# Mutating a minibinder against a Nitrospirillum DUF4426 protein

The binder covered a largely hydrophobic face of β-strands, bordered by proline-rich loops, on a DUF4426 domain-containing protein from Nitrospirillum. All structures and binding outcomes here were predicted rather than measured, so experiments might disagree.

Target sequence (possibly one domain of the protein): MRRFERGLAAAALAVAALMPPAKAAESLTALSFLVGERVADSAPGGRPNQGGTSEIRPDLNGSLLVRRDRTHMAEGGDLDMLMTMYEEGGRLRADFFDTAGHVIHYHVTELAPGRRVQFTSDPAPAGPTFRLTYEGLAGGRLAVRFEIAPPGPQPSFTLFTEGTLSPAP

Starting minibinder, 86 residues: MKYPKVKVNKKAILDSIKEAAEGPDFADMSDEELEELADAFIEAVEEYGVLGPSDKPNPENVQAHFKYFKDNKDDPLAFMPPLVPF

Predicted complex (target, then binder):
Amino acid sequence: MRRFERGLAAAALAVAALMPPAKAAESLTALSFLVGERVADSAPGGRPNQGGTSEIRPDLNGSLLVRRDRTHMAEGGDLDMLMTMYEEGGRLRADFFDTAGHVIHYHVTELAPGRRVQFTSDPAPAGPTFRLTYEGLAGGRLAVRFEIAPPGPQPSFTLFTEGTLSPAP
Amino acid sequence: MKYPKVKVNKKAILDSIKEAAEGPDFADMSDEELEELADAFIEAVEEYGVLGPSDKPNPENVQAHFKYFKDNKDDPLAFMPPLVPF
């Protein structure tokens, strides 16, 4: 038994060494409150969006959350957004793309698991900083805030827009 | 892509721009070039609302956005904010 158990113990240790890394300190499960299909409520602050939708779903066996949004502009037709959310190096990351050609790489600056997440764009020495905040509300609704700060060593954020999303019927 | 225009305090923005224009970042511009840039910047701010709706915009934010606008005016995405859900 010891000869077989030494071989099995060595194989078991090798299997344990080949197991996926331990869960990250910032985990995608903390973002599970984002999952769902939603429609935009009326936007406060005088920036009307007509019939906007947001879909956030797991993909790649839960290795990824994918946000797919569409916004109807009163004078512009449809605008599409894609954002991937994932774990990398023990951190939560997100990559955003839209039909206008923006590309934003986010890291997380605030996390209350299951309740709130703030994404802040990675430093770009010549560019503005973007900050996107989701907060869970009653009934599976989400509050969304988007803020912009100009380039510089101490960004001073200004609210660009905010609104709420409600579960789709 | 068209946003509803945002009402802004043009005088406050122009005052902040005038202060920045006396600095080294704009020393290579004629008065006419600077005036044209300021007009274009205000139009972009009204279109996209990047300074927010405040009657008293932060002068340092105005100046930083104006310099960024000068340095990137040939990039059509540089001042247009990313899309958001609503």

The binder's C-terminal tail lay across the strands, and its third helix rested against the target loops carrying Pro128 and Pro150. Each round mutated the template, meaning the best design so far.

## Round 1

The M1F, Y3L, P4K variant was predicted to bind less strongly and was dropped. Binder positions 1 and 4 let go of target Leu79 and Pro48, while position 3 moved from target Met73 to Phe160. Hydrogen bonds to target Arg47 and Ser156 also disappeared, which may have contributed.

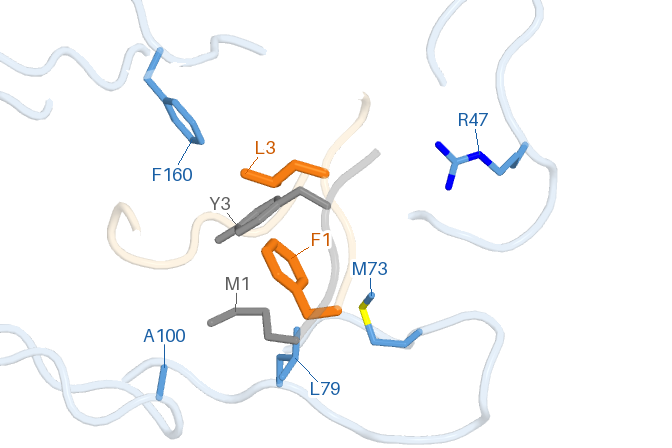
M1F and Y3L, with old side chains in gray, new ones in orange, and target residues including Met73, Leu79 and Phe160 in blue. Each close-up shows one of several predicted models, with close polar atoms joined by dashes; only those that persist from model to model count as bonds in the text.

## Round 2

Looked at L77K, M80E and P85I. Predicted call: enhanced binding. Binder Pro85 had touched only target Asp69, whereas isoleucine also reached Ala40, Gly52, Thr53, Ser54 and Leu165 in a shifted pose. Binder Glu80 kept the backbone hydrogen bond to target His102, and Lys77 only grazed the target. Broader packing may have helped, and all three mutations entered the template.

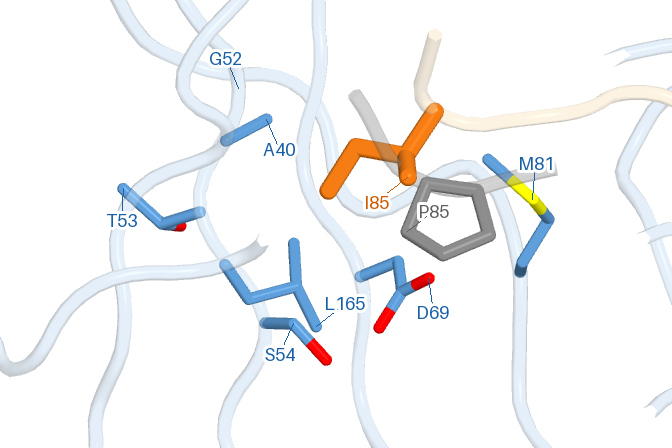
P85I among target Ala40, Ser54, Asp69 and Leu165.

## Round 3

Predicted binding after H65W and F86I: improved, tentatively. Binder His65 had rested on target Pro150 and Pro151; the larger tryptophan ring spanned Pro128, Ile148, Ala149 and Pro150, a plausible fit for this nonpolar patch. Binder Ile86 touched less than phenylalanine had but gained a backbone hydrogen bond to target Thr161. The pose shifted, and binder Asn61 formed hydrogen bonds with target Ser156. Both mutations were kept.

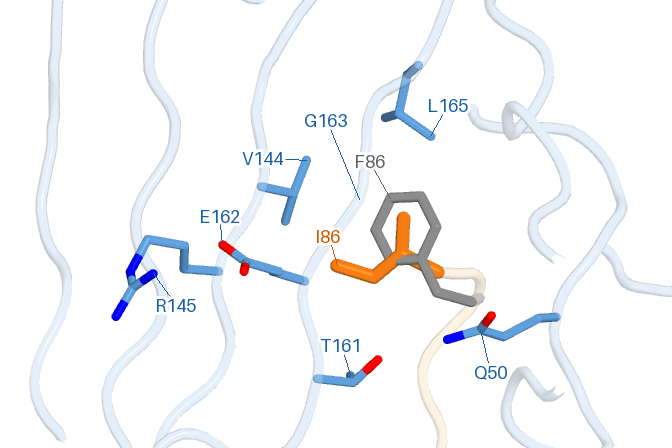
F86I beside target Val144, Thr161 and Gly163.

## Round 4

V6R, N61Q and Y68S gave a binder modelled as much looser than the template. Binder Gln61 lacked asparagine's hydrogen bonds to target Ser156, Ser68 lost tyrosine's packing against target Pro128 and Pro151, and position 6 left target Arg47. The third helix's hold apparently suffered, and the variant was discarded.

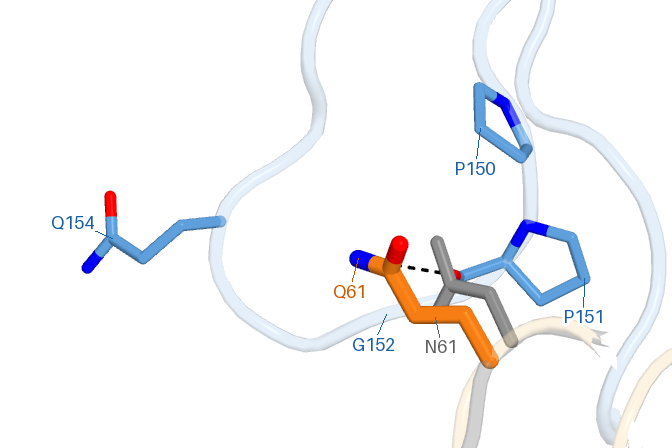
N61Q near target Pro150, Pro151 and Gly152, with the old binder overlaid on the new pose.

## Round 5

The Y48D, E80D, L83F variant was expected to bind less strongly, so the template stayed. Binder Phe83 reached target Pro48 and Leu79 but gave up leucine's backbone hydrogen bond to Asp98. The shorter binder Asp80 stopped packing against target His102. A new backbone bond between binder Asp48 and target Arg47 seemingly did not compensate.

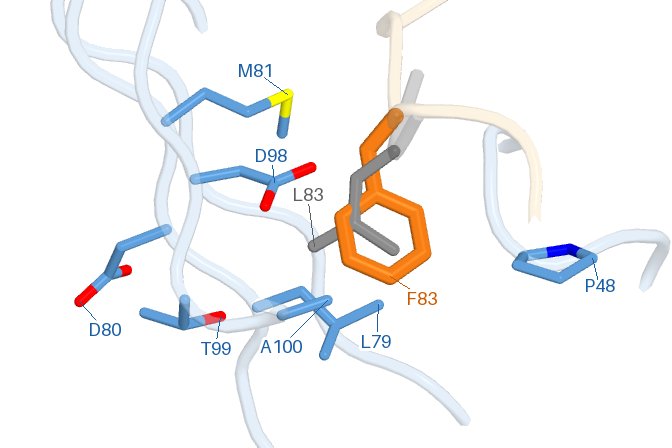
L83F among target Pro48, Leu79, Met81 and Asp98.

## Round 6

Looked at P4S and L51I. Predicted call: little effect on binding. Binder Ser4 gained a backbone hydrogen bond to target Arg47, while position 51 went from a glancing contact to nothing persistent. Both positions seemed peripheral, and neither mutation was kept.

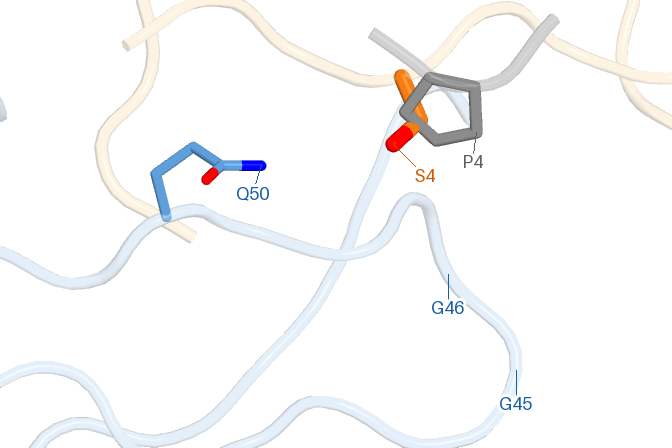
P4S near target Gly45, Gly46 and Gln50.

## Round 7

Computed binding after E47D and N61F: sharply reduced, tentatively. Binder position 47 only brushed the target before and after. Binder Phe61 still lay against target Pro150 and Ser156, but its ring could not supply asparagine's hydrogen bonds, the likelier cause. The template stood.

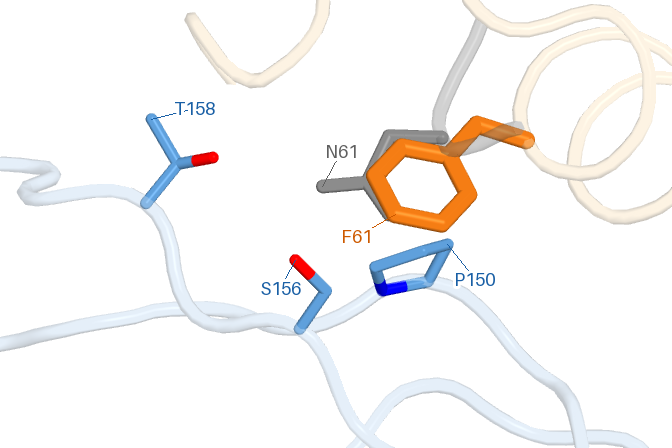
N61F beside target Pro150, Ser156 and Thr158.

## Round 8

With E47K, N58M and E80N, the binder was predicted to be far looser than the template and was dropped. Binder positions 47 and 58 had been marginal, and Asn80 kept the backbone bond to target His102 without glutamate's packing. The pose shifted and binder Asn61 lost its bonds to target Ser156, suggesting partly indirect damage.

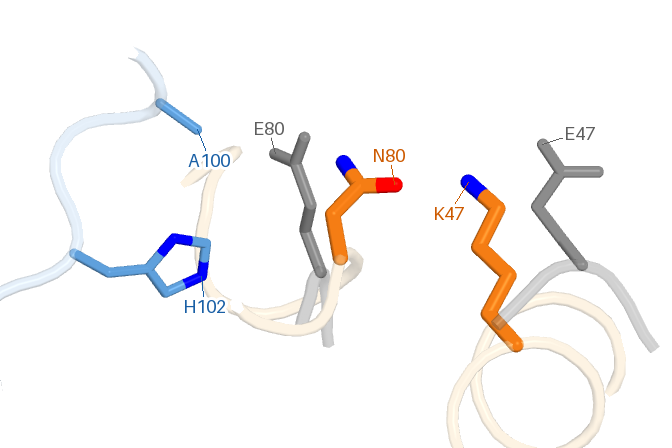
E80N and E47K, with target Ala100 and His102.

## Round 9

The Y3Q, G52W, I86Y variant was modelled as binding less strongly and was set aside. Binder Gln3 only skimmed target Arg47, where tyrosine had packed, and Trp52 found little to touch. Binder Tyr86 kept the bond to target Thr161 but lost Gly163, so the added bulk apparently bought no packing.

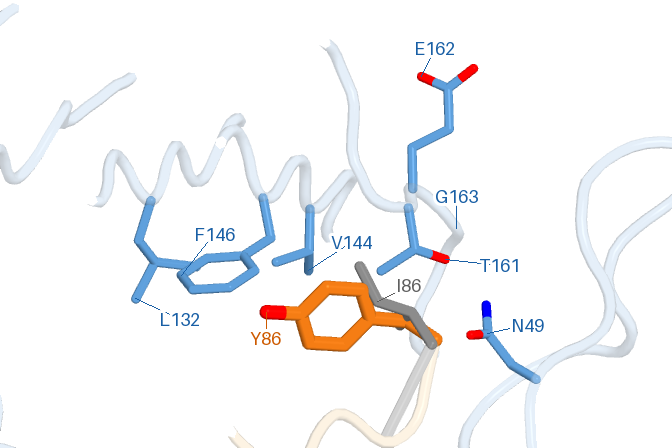
I86Y near target Val144, Thr161 and Glu162.

## Round 10

Looked at M1R, P53N and I85P. Predicted call: enhanced binding. Binder Met1 had lacked a stable partner; arginine formed a salt bridge with target Asp80, packed against Met81 and hydrogen-bonded to the backbones of Gly51 and Arg70. This may have outweighed the narrower contact of binder Pro85, now against target Arg67 alone. Binder Asn53 made no lasting contact. All three mutations were carried forward.

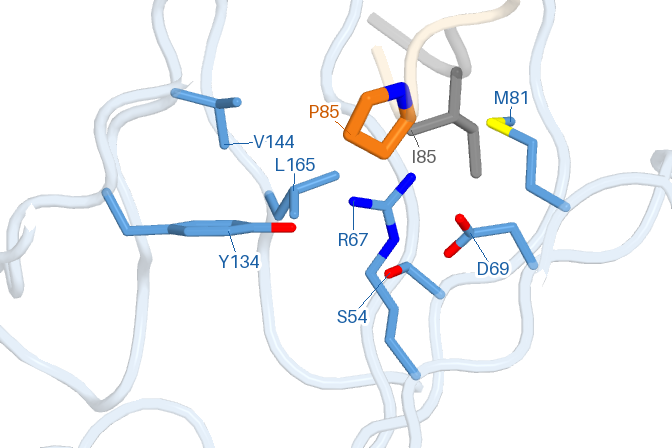
I85P near target Ser54, Arg67 and Asp69.

## Round 11

Predicted binding after Y48M, L83Y and I86N: greatly reduced, tentatively. Binder Tyr83 retained leucine's contacts, and position 48 remained marginal. Polar Asn86, however, lost isoleucine's packing against target Val144 and Leu165, plausibly leaving the tail's end unanchored. The template was retained.

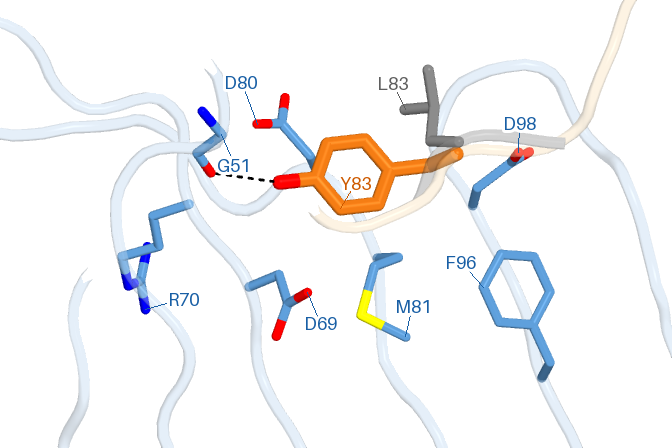
L83Y among target Asp69, Asp80, Met81 and Asp98.

## Round 12

N61M, P81D and V84F left the binder much looser than the template in the prediction, and were rejected. Binder Met61 lost the hydrogen bond to target Ser156. Charged Asp81 left target Phe160, and bulky Phe84 traded target Phe146, Phe160 and Thr161 for Met73 as the pose shifted. Any of these could have been costly.

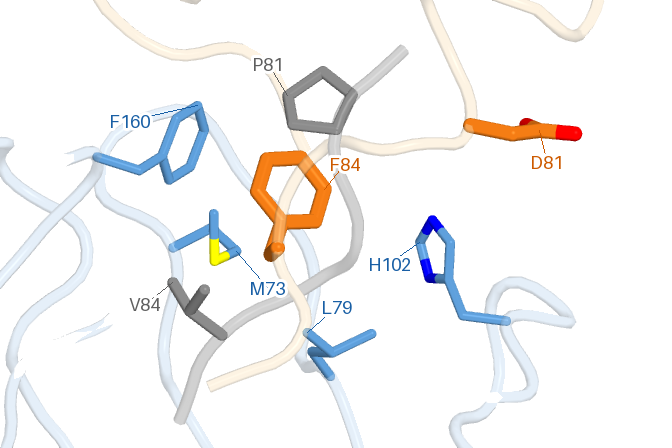
V84F and P81D near target Met73, His102 and Phe160, with the old binder overlaid on the new pose.

## Round 13

The N61Q, P82K, P85G variant was predicted to bind far less strongly and was dropped. Binder Gln61 did bond to target Ser156 this time. Binder Lys82 brought a charge beside hydrophobic target Ile104 and Phe130 and lost proline's contact with Phe146, while Gly85 merely grazed the target. Removing both prolines may also have made the tail too flexible.

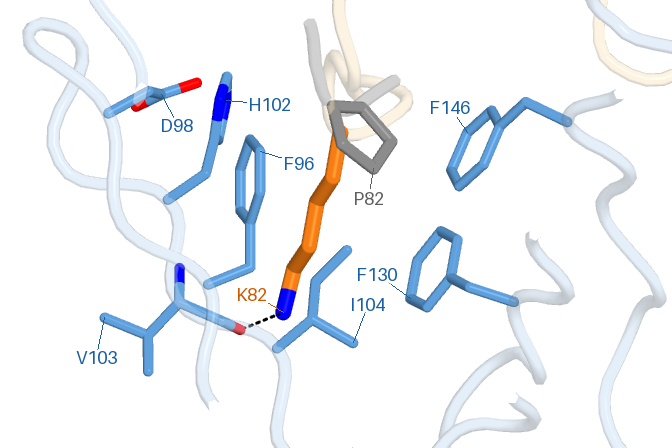
P82K among target His102, Ile104, Phe130 and Phe146.

## Round 14

Looked at N61M and W65L. Predicted call: greatly reduced binding. Binder Met61 again lacked the bond to target Ser156, and Leu65 reached only Pro150 of the target patch that tryptophan had covered. Binder Arg1 also lost its salt bridge, as in the previous two rounds, so the cause may have extended beyond the helix. Neither mutation was kept.

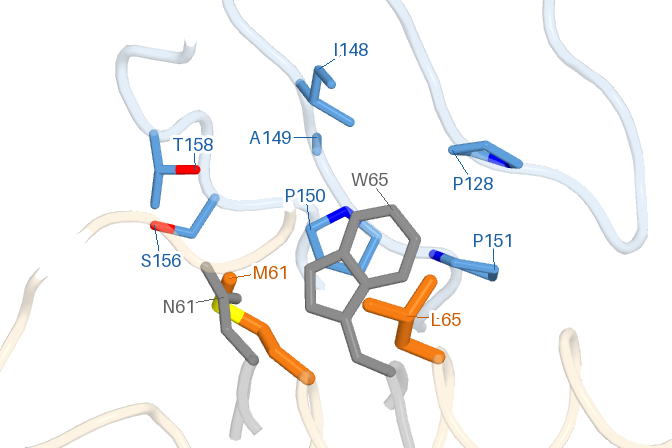
N61M and W65L beside target Pro128, Ile148, Pro150 and Ser156.

## Round 15

Modelled binding after R1L, Y48G and P81L: much reduced, tentatively. Binder Leu1 touched target Leu79 but could not reproduce arginine's salt bridge or hydrogen bonds. Binder Gly48 gained a backbone bond to target Arg47, though glycine may have destabilized the second helix. Binder Leu81 added target Ile148 to its contacts, apparently not enough. The template stayed.

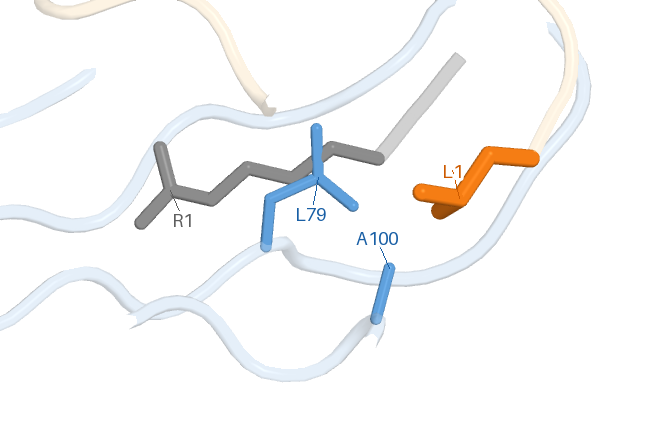
R1L near target Leu79 and Ala100, with the old binder overlaid on the new pose.

## Round 16

W65Y and I86Y gave a binder expected to be far looser than the template, and were discarded. Binder Tyr65 held only target Pro150, suggesting that a smaller aromatic ring could not replace tryptophan. Binder Tyr86 lost target Gly163 and Leu165, and the Arg1 salt bridge disappeared.

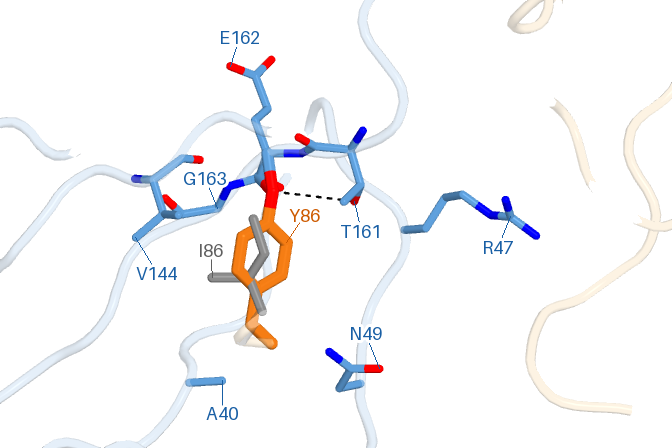
I86Y beside target Val144, Thr161 and Gly163.

## Round 17

The G49D, W65T, V84Y variant was computed to bind much less strongly and was not kept. Binder Asp49 gained a salt bridge to target Arg47, but small Thr65 touched only target Pro151, and Tyr84 lost target Phe146 and Thr161. The lost packing, along with the loss of binder Arg1's salt bridge, probably outweighed the gain.

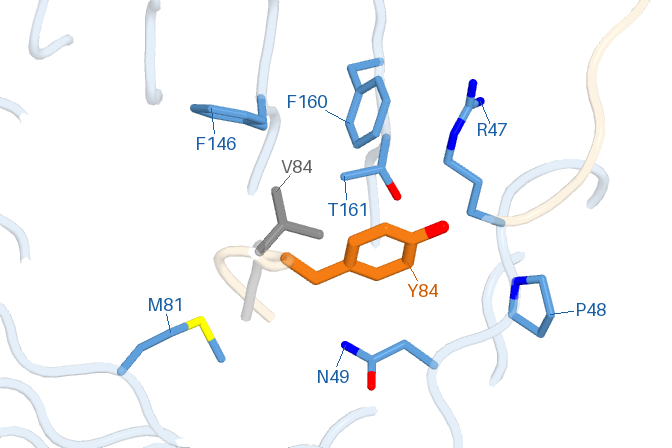
V84Y near target Phe146, Phe160 and Thr161.

## Round 18

Looked at K2H, Y3M and Y48H. Predicted call: binding about unchanged. Binder His2 lost a backbone bond to target Gln50, Met3 kept target Phe160 but not Arg47, and His48 stayed marginal. The lost contacts seemed dispensable, and the template remained.

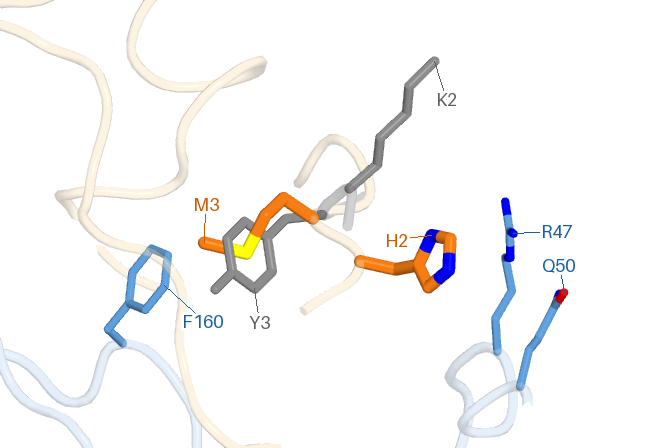
Y3M and K2H near target Arg47, Gln50 and Phe160.

## What the target wanted

The best design came from round 10 and was predicted to bind far better than the start, with a confidently modelled interface. It carried M1R, P53N, H65W, L77K, M80E and F86I, position 85 having returned to proline.

Final sequence: RKYPKVKVNKKAILDSIKEAAEGPDFADMSDEELEELADAFIEAVEEYGVLGNSDKPNPENVQAWFKYFKDNKDDPKAFEPPLVPI

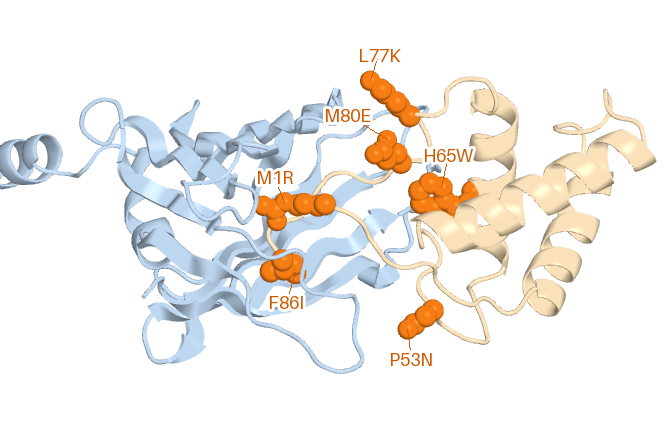
The final complex, with the target in pale blue, the binder in pale orange and side chains that differ from the start as orange spheres.

Mutations always came in groups, so individual preferences remained inferences. On the binder's third helix, the predictions favored tryptophan at 65 across target Pro128, Ile148 and Pro150, asparagine at 61 bonding to target Ser156, and tyrosine at 68 against the target's prolines.

In the tail, they favored compact nonpolar side chains: Pro82 against target Ile104 and Phe130, Leu83 against target Met81, Val84 against target Phe146 and Phe160, and Ile86 against target Val144, supported by backbone bonds to target His102 and Asp98. Position 85 accepted proline or isoleucine. Arginine at position 1 suited target Asp80, although that salt bridge often vanished after mutations elsewhere.

The predictions disfavored designs with smaller residues at binder position 65, nonpolar ones at 61, charges at 81 or 82, aromatics at 83, 84 or 86, or asparagine at 86.